A lone phenylalanine, set in a loop beside an exposed strand, marked the binding site on the target, an Asp23/Gls24 family envelope stress response protein from Actinomycetes. All complexes described here were computer models, and all binding outcomes were predicted from them rather than measured.

Target sequence: MTDPNTTDRDQSEDIADAVVAIDGVVGLHGGMFGEAATYLPGRRIAGIRIGEDGTEVHVTLEFGVSVRETADAVRRTVAAMIDGPIHVTVEDIVRV

Starting minibinder, 76 residues: QREIVRLPAKGKSPAAARRRLEEALKYVKENFGDELIIRHLEKAIREGKPFRIVNAEELDDNASRALEAVAEILKQ

The predicted pose of the binder on its target:
């Protein structure tokens, strides 16, 4: 398959966009040392790591939400986009 | 599949992180009484490791509110 050169998006970017759009998700979180990320030419997608053991999604949540329900919504959203196990980690809870 | 909650003690020495965990434990005991959160705070203090809960499926609304308080205290 021949991709258009500089305009193709990586799947990690599509996943990140979908996750940050979820109500109660403040953003993605790259871990204490930035270790939870996808590295692309010239850019870094924090909080998404796709590997042989599945897809890791690391998020910051908003105060006031159900942690269980919001983490489950993240998992379901990502599961619709990529095969394999989905591992959701809540790294922080913050006020917005 | 699992949902994990990790709330690190940002930029703190081990002694400072332990103090924040102990303050969080006291606060949760006094204000929430949530046995799941208390157990995991005690584990983190006992083992000298960051606060972590595996299997977020068991987190009800009281636990969510307790986690908010923990996150705030650990950042102080």
């Amino acid at each position: 398959m021949t991709d258009p050169n500089t305009t193709d998006r990586d799947q990690s970017e599509d996943i990140a966009d979908a996750v940050v759009a979820i109500d109660g998700v403040v953003g993605l979180h790259g871990g204490m040392f930035g270790e939870a990320a996808t590295y692309l030419p010239g850019r870094r997608i924090a909080g998404i790591r796709i590997g042989e053991d599945g897809t890791e999604v690391h998020v910051t949540l908003e105060f006031g939400v159900s942690v269980r329900e919001t983490a489950d919504a993240v998992r379901r959203t990502v599961a619709a986009m990529i095969d394999g196990p989905i591992h959701v980690t809540v790294e922080d809870i913050v006020r917005v | 599949q699992r949902e994990i909650v990790r709330l690190p003690a940002k930029g703190k020495s081990p002694a400072a992180a332990r103090r924040r965990l102990e303050e969080a434990l006291k606060y949760v005991k006094e204000n929430f009484g949530d046995e799941l959160i208390i157990r995991h705070l005690e584990k983190a203090i006992r083992e000298g490791k960051p606060f972590r809960i595996v299997n977020a499926e068991e987190l009800d609304d009281n636990a969510s509110r307790a986690l908010e308080a923990v996150a705030e205290i650990l950042k102080q």

The binder's first strand paired with the backbone of target Val88 and Val90. Its third helix lay against the phenylalanine, Phe63, and the target residues from Gly64 to Val67. Each mutation was made in the running best, initially this design, and only improvements were carried forward.

## Variant 1: Glutamate 3 to aspartate

Binder Glu3, in the loop before the first strand, rested on target Ala71 and formed a salt bridge with Arg75, but lay near the negative Asp72. Mutation to aspartate was predicted to leave the binder better able to bind the target, and this variant became the running best. Asp3 only grazed target Val88 in this model. Its shorter side chain may have eased repulsion from Asp72.

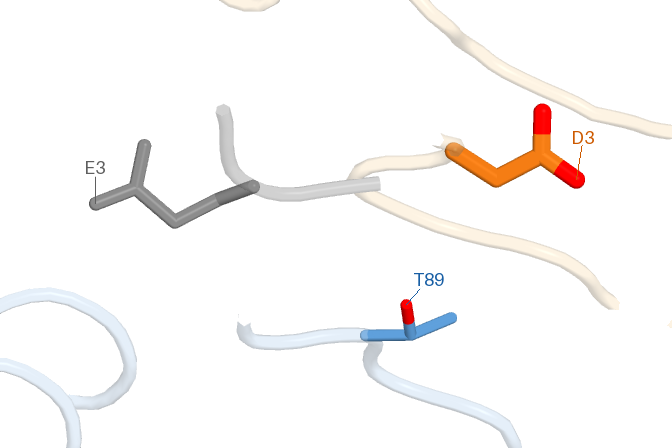
Glutamate 3 to aspartate is shown with the old binder laid onto the new pose, the old side chain gray, the new one orange and target Thr89 blue. Only one of the repeated predictions is pictured each time, with dashes for its possible hydrogen bonds; the description keeps to bonds found in a majority of the models.

## Variant 2: Proline 8 to arginine

Binder Pro8, in the first strand, lay against target Met32. With arginine in its place, the modelled interaction was reinforced, and the mutation joined Asp3 in the running best. Arg8 also leaned on Met32, so the contacts alone did not explain the gain.

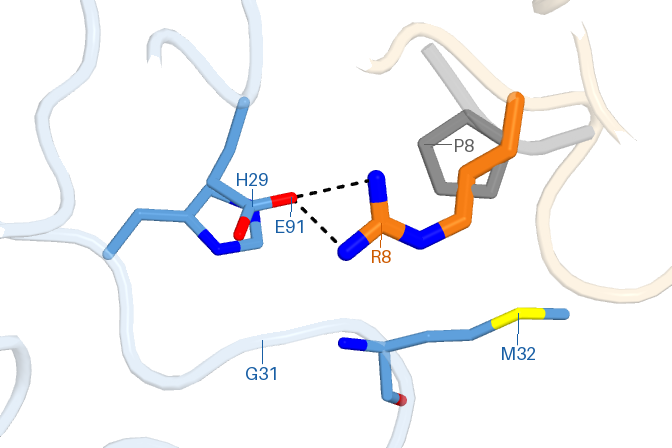
Proline 8 to arginine is shown with target His29, Gly31, Met32 and Glu91.

## Variant 3: Arginine 6 to lysine

Binder Arg6, in the same strand, paired with the backbone of target Val90 and formed salt bridges with Glu35 and Glu91. Lysine was expected to leave the strength of the complex about unchanged, and the running best stood. Lys6 lost the salt bridges but kept the backbone pairing and touched target Thr89, suggesting that those bridges were dispensable.

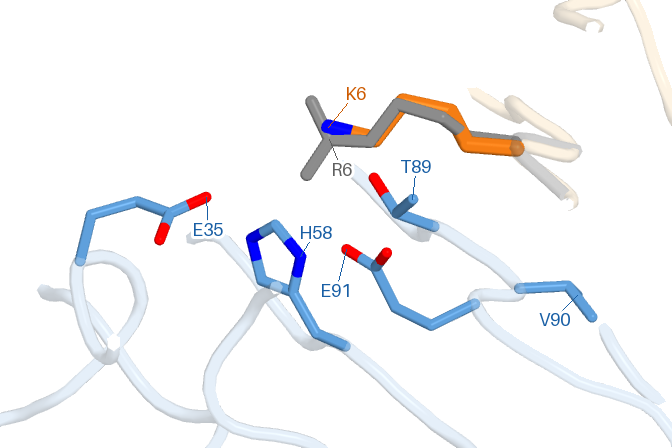
Arginine 6 to lysine is shown with target Glu35, Thr89, Val90 and Glu91.

## Variant 4: Leucine 67 to valine

Binder Leu67, in the third helix, brushed target Val67 and Ile93. The valine variant was predicted to be less able to bind and was set aside. The new side chain only skimmed Ile93, and binder Arg65 no longer nestled against target Gly64. Valine is shorter and less suited to helices, which may have disturbed the helix's seating.

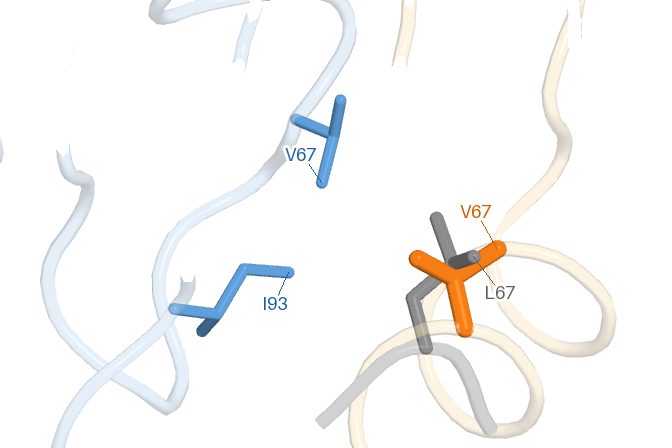
Leucine 67 to valine is shown with target Val67 and Ile93.

## Variant 5: Alanine 56 to leucine

Binder Ala56, in a loop, made glancing contact with target Arg68. After mutation to leucine, the computed interaction was about as strong as before, and alanine stayed. Leu56 only grazed target Arg68 and Ala71, probably burying too little surface to matter.

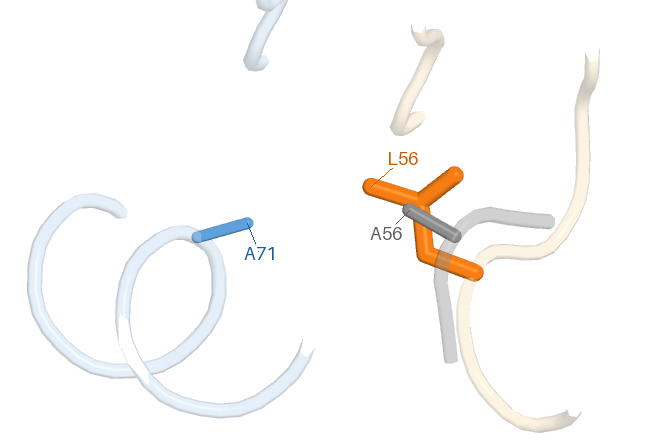
Alanine 56 to leucine is shown with target Ala71.

## Variant 6: Glutamate 68 to leucine

Binder Glu68, in the third helix, lay against target Phe63 and Ile93 and hydrogen-bonded to the Gly64 backbone. Leucine was expected to weaken the complex greatly and was not kept. Leu68 still met both hydrophobic residues but could not form the hydrogen bond. That loss was the likely cause, although some contacts elsewhere also disappeared.

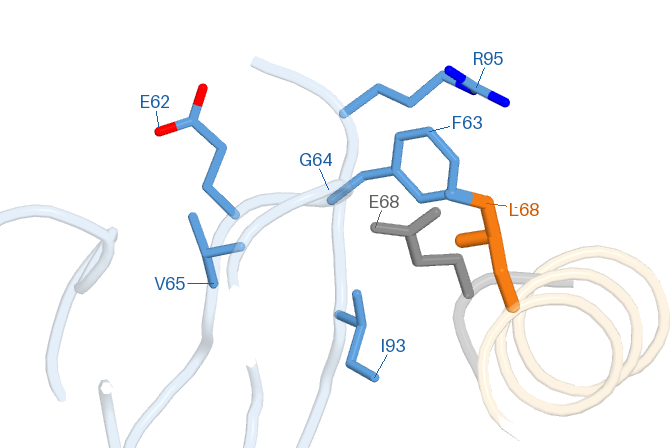
Glutamate 68 to leucine is shown with target Phe63, Gly64 and Ile93.

## Variant 7: Glutamine 1 to asparagine

Gln1, at the binder's amino terminus, hydrogen-bonded through its backbone to target Arg75. The asparagine variant was predicted to be about as able to bind, so glutamine remained. Asn1 rested on Arg75 and hydrogen-bonded to it and to the backbone of target Ile86. At a chain end, such bonds may barely repay the cost of lost mobility and displaced water.

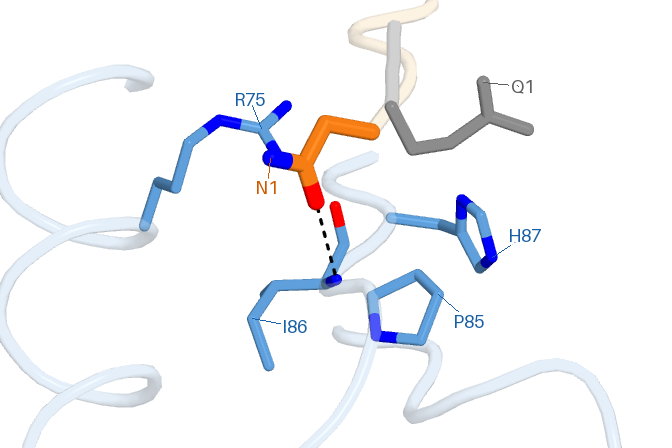
Glutamine 1 to asparagine is shown with target Arg75, Pro85, Ile86 and His87.

## Variant 8: Arginine 65 to isoleucine

Binder Arg65, in the third helix, lay over target Gly64 and hydrogen-bonded to the backbone of Gly64 and Val65. Due to the mutation to isoleucine, the modelled interaction was undermined, and arginine stayed. Ile65 made no lasting target contact, presumably because it lacked arginine's reach and hydrogen-bond donors.

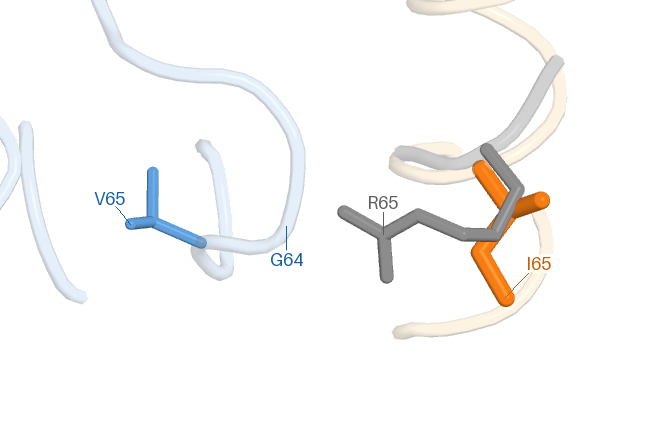
Arginine 65 to isoleucine is shown with target Gly64 and Val65.

## Variant 9: Glutamate 57 to phenylalanine

Binder Glu57, in a loop, lightly touched target Arg68. Phenylalanine was expected to weaken the complex and was not adopted. Phe57 made similarly faint contact with Arg68. The mutation may have removed a longer-range charge attraction while leaving an aromatic ring exposed.

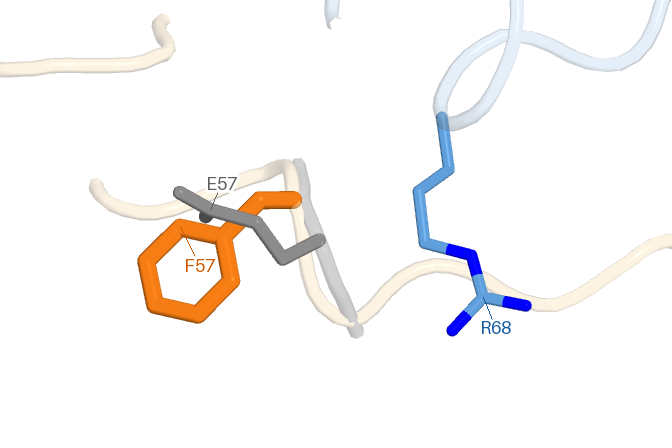
Glutamate 57 to phenylalanine is shown with target Arg68.

## Variant 10: Glutamate 68 to aspartate

This mutation kept the charge of binder Glu68 but shortened the side chain that reached target Phe63, Gly64 and Ile93. It was predicted to leave the binder far less able to bind and was discarded. The pose shifted, with Asp68 touching target Ser66 and hydrogen-bonding to the Val67 backbone. Charge alone was apparently insufficient without the length to reach Gly64.

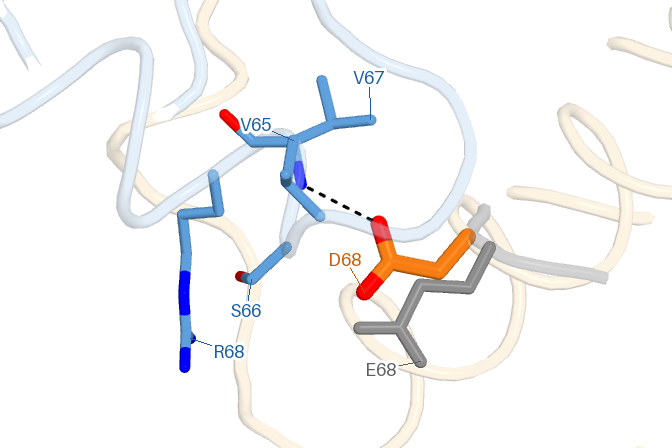
Glutamate 68 to aspartate is shown with target Val65, Ser66, Val67 and Arg68, the old binder laid onto the new pose.

## Variant 11: Arginine 65 to valine

Valine put a small, branched side chain in place of binder Arg65, which bonded to the backbone of target Gly64 and Val65. The computed interaction was undermined as a result, and the running best stood. Like isoleucine, valine found no stable partner on the target, again suggesting that the lost hydrogen bonds mattered.

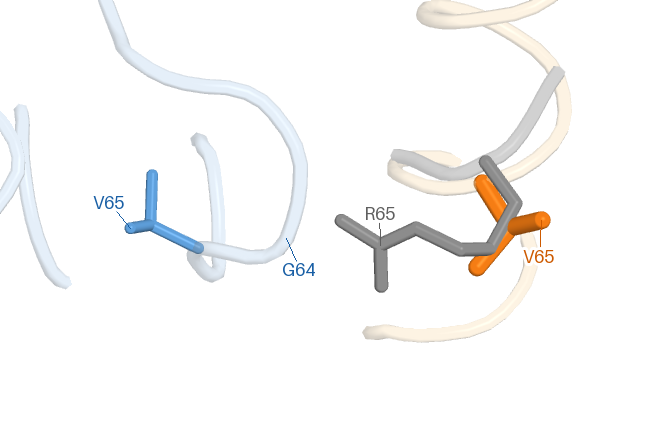
Arginine 65 to valine is shown with target Gly64 and Val65.

## Variant 12: Aspartate 3 to asparagine

In the model of the running best, binder Asp3 rested on target Ala71 and formed a salt bridge with Arg75. Asparagine was expected to leave the complex about as stable, so aspartate remained. Asn3 kept the Ala71 contact and hydrogen-bonded to target Asp72 and Arg75, which suggested that a negative charge was unnecessary here.

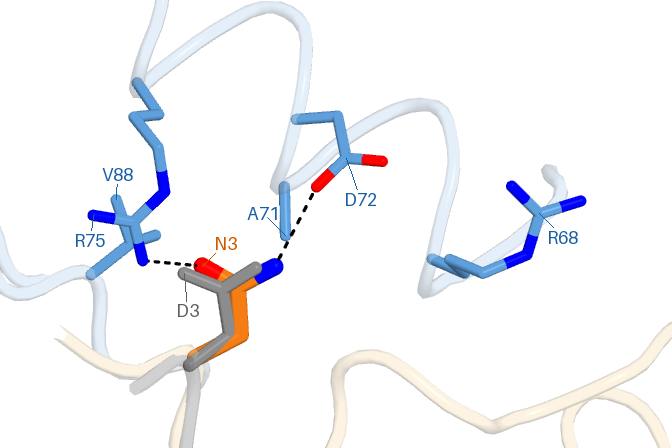
Aspartate 3 to asparagine is shown with target Ala71, Asp72 and Arg75.

## Variant 13: Glutamate 68 to tyrosine

Tyrosine placed an aromatic ring where binder Glu68 met target Phe63, Ile93 and the Gly64 backbone. This variant was predicted to be far less able to bind and was dropped. Tyr68 spread across target Phe63, Gly64, Val65, Val67 and Ile93, but hydrogen-bonded to the backbone of Val65 instead of Gly64. Binder Arg65 meanwhile lost its own bond to target Val65. Broader contact apparently could not replace the original polar arrangement.

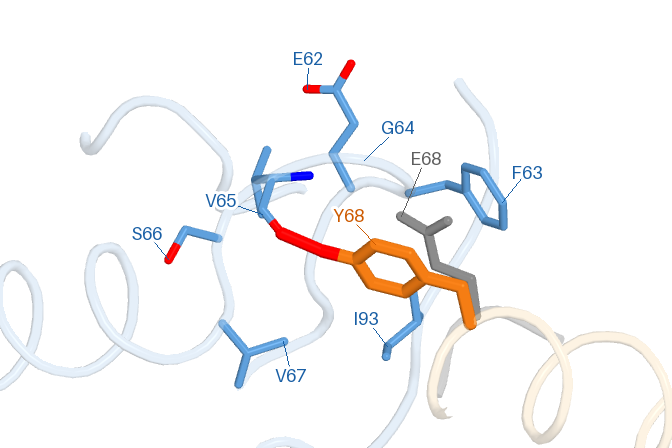
Glutamate 68 to tyrosine is shown with target Phe63, Gly64, Val65, Val67 and Ile93.

## Variant 14: Glutamate 68 to valine

Binder Glu68, with its contacts to target Phe63, Gly64 and Ile93, was changed to valine. Due to this mutation, the modelled interaction was severely undermined, and glutamate stayed. Val68 reached only Phe63, and binder Ser64 lost its hydrogen bond to the backbone of target Val67. Every replacement for Glu68 had lost the Gly64 hydrogen bond, making that the likeliest shared cause.

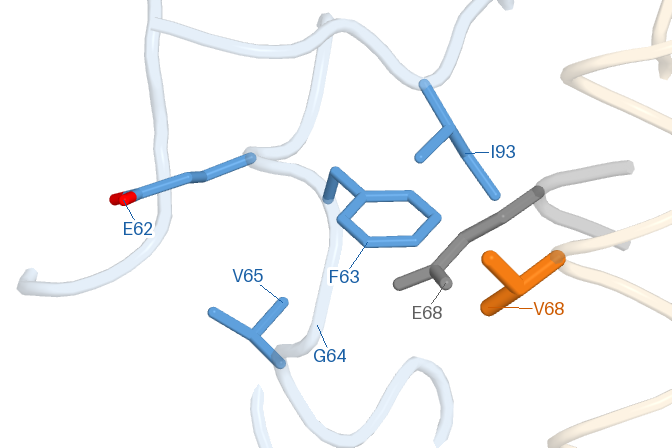
Glutamate 68 to valine is shown with target Phe63, Gly64 and Ile93.

## Variant 15: Arginine 65 to leucine

Leucine replaced binder Arg65, the partner of the target backbone at Gly64 and Val65. The mutation was expected to weaken the complex and was not kept. Leu65 had no persistent target contact, while the rest of the interface held. Because leucine suits helices well, lost contacts explained the results at this position better than poor helix formation did.

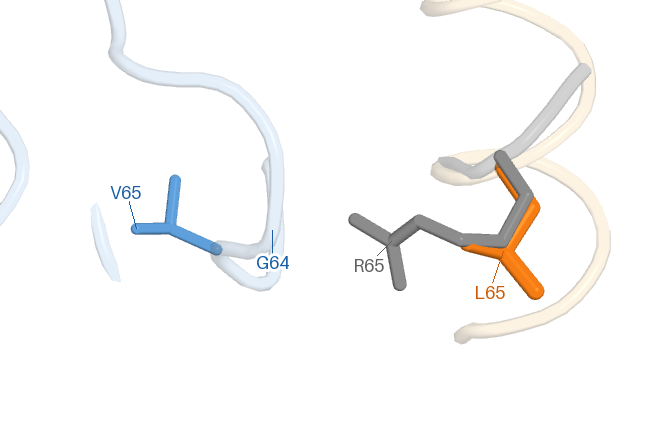
Arginine 65 to leucine is shown with target Gly64 and Val65.

## Variant 16: Aspartate 3 to glutamine

Binder Asp3, which touched target Ala71 and paired with Arg75, was changed to the longer, neutral glutamine. The variant was predicted to be about as able to bind, and the running best stood. Gln3 kept the Ala71 contact without the salt bridge. Since glutamine resembles glutamate in length, the drawback of the original Glu3 was probably the placement of its charge rather than its size.

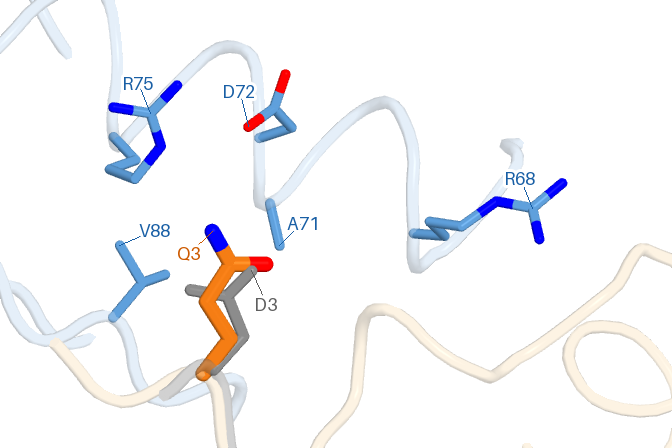
Aspartate 3 to glutamine is shown with target Ala71, Asp72 and Arg75.

## Variant 17: Valine 5 to tryptophan

Binder Val5, in the first strand, sat against target Val90. Tryptophan was expected to weaken the complex greatly and was not adopted. The variant could not be placed reliably on the target, so its contacts were unknown. The bulky ring may have left too little room for the strands to pair.

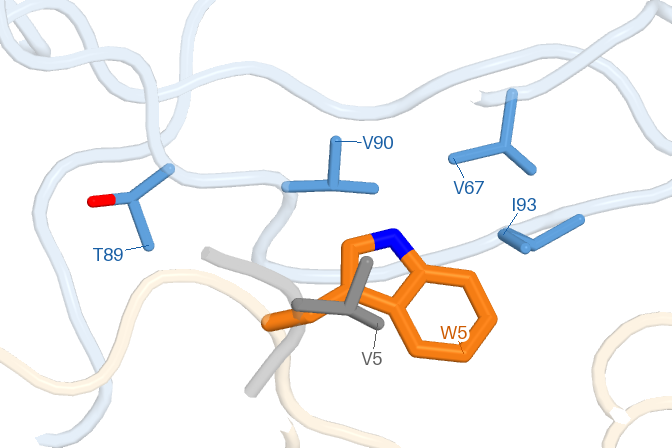
Valine 5 to tryptophan is shown with target Val67, Thr89, Val90 and Ile93.

## The overall best design

The best design combined glutamate 3 to aspartate with proline 8 to arginine. It was predicted to bind better than the starting design, and its interface was modelled with confidence.

Final sequence: QRDIVRLRAKGKSPAAARRRLEEALKYVKENFGDELIIRHLEKAIREGKPFRIVNAEELDDNASRALEAVAEILKQ

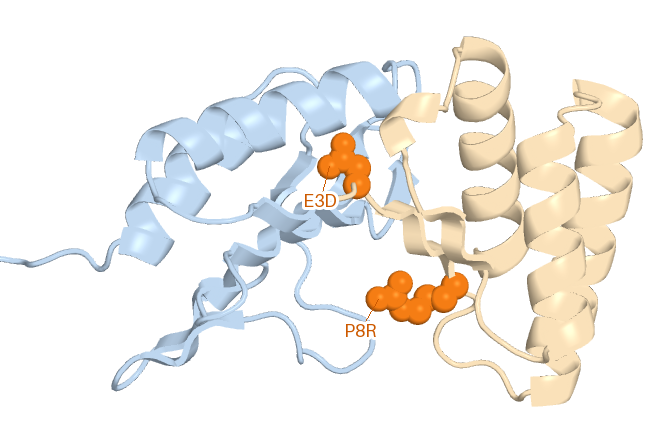
The final complex is shown with the target pale blue, the binder pale orange and the mutated side chains, Asp3 and Arg8, as orange spheres.

The predictions favored a binder that paired a strand with target Val88 and Val90 and reached the backbone beside Phe63 with long, polar side chains. Glutamate at binder position 68 supplied the length and hydrogen-bond acceptor for target Gly64, while arginine at position 65 bonded to target Gly64 and Val65. The models also preferred compact valine at binder position 5, arginine over proline at 8, and leucine over valine at 67. Position 3 accepted aspartate or a neutral amide, and positions 1, 6 and 56 tolerated the mutations tried.

The changes to avoid, according to the predictions, were glutamate at position 3, an aromatic ring at 57 and aliphatic side chains at 65. The largest predicted losses came from adding a bulky ring at position 5 or giving up glutamate at 68, even for a residue with the same charge or broader hydrophobic contact.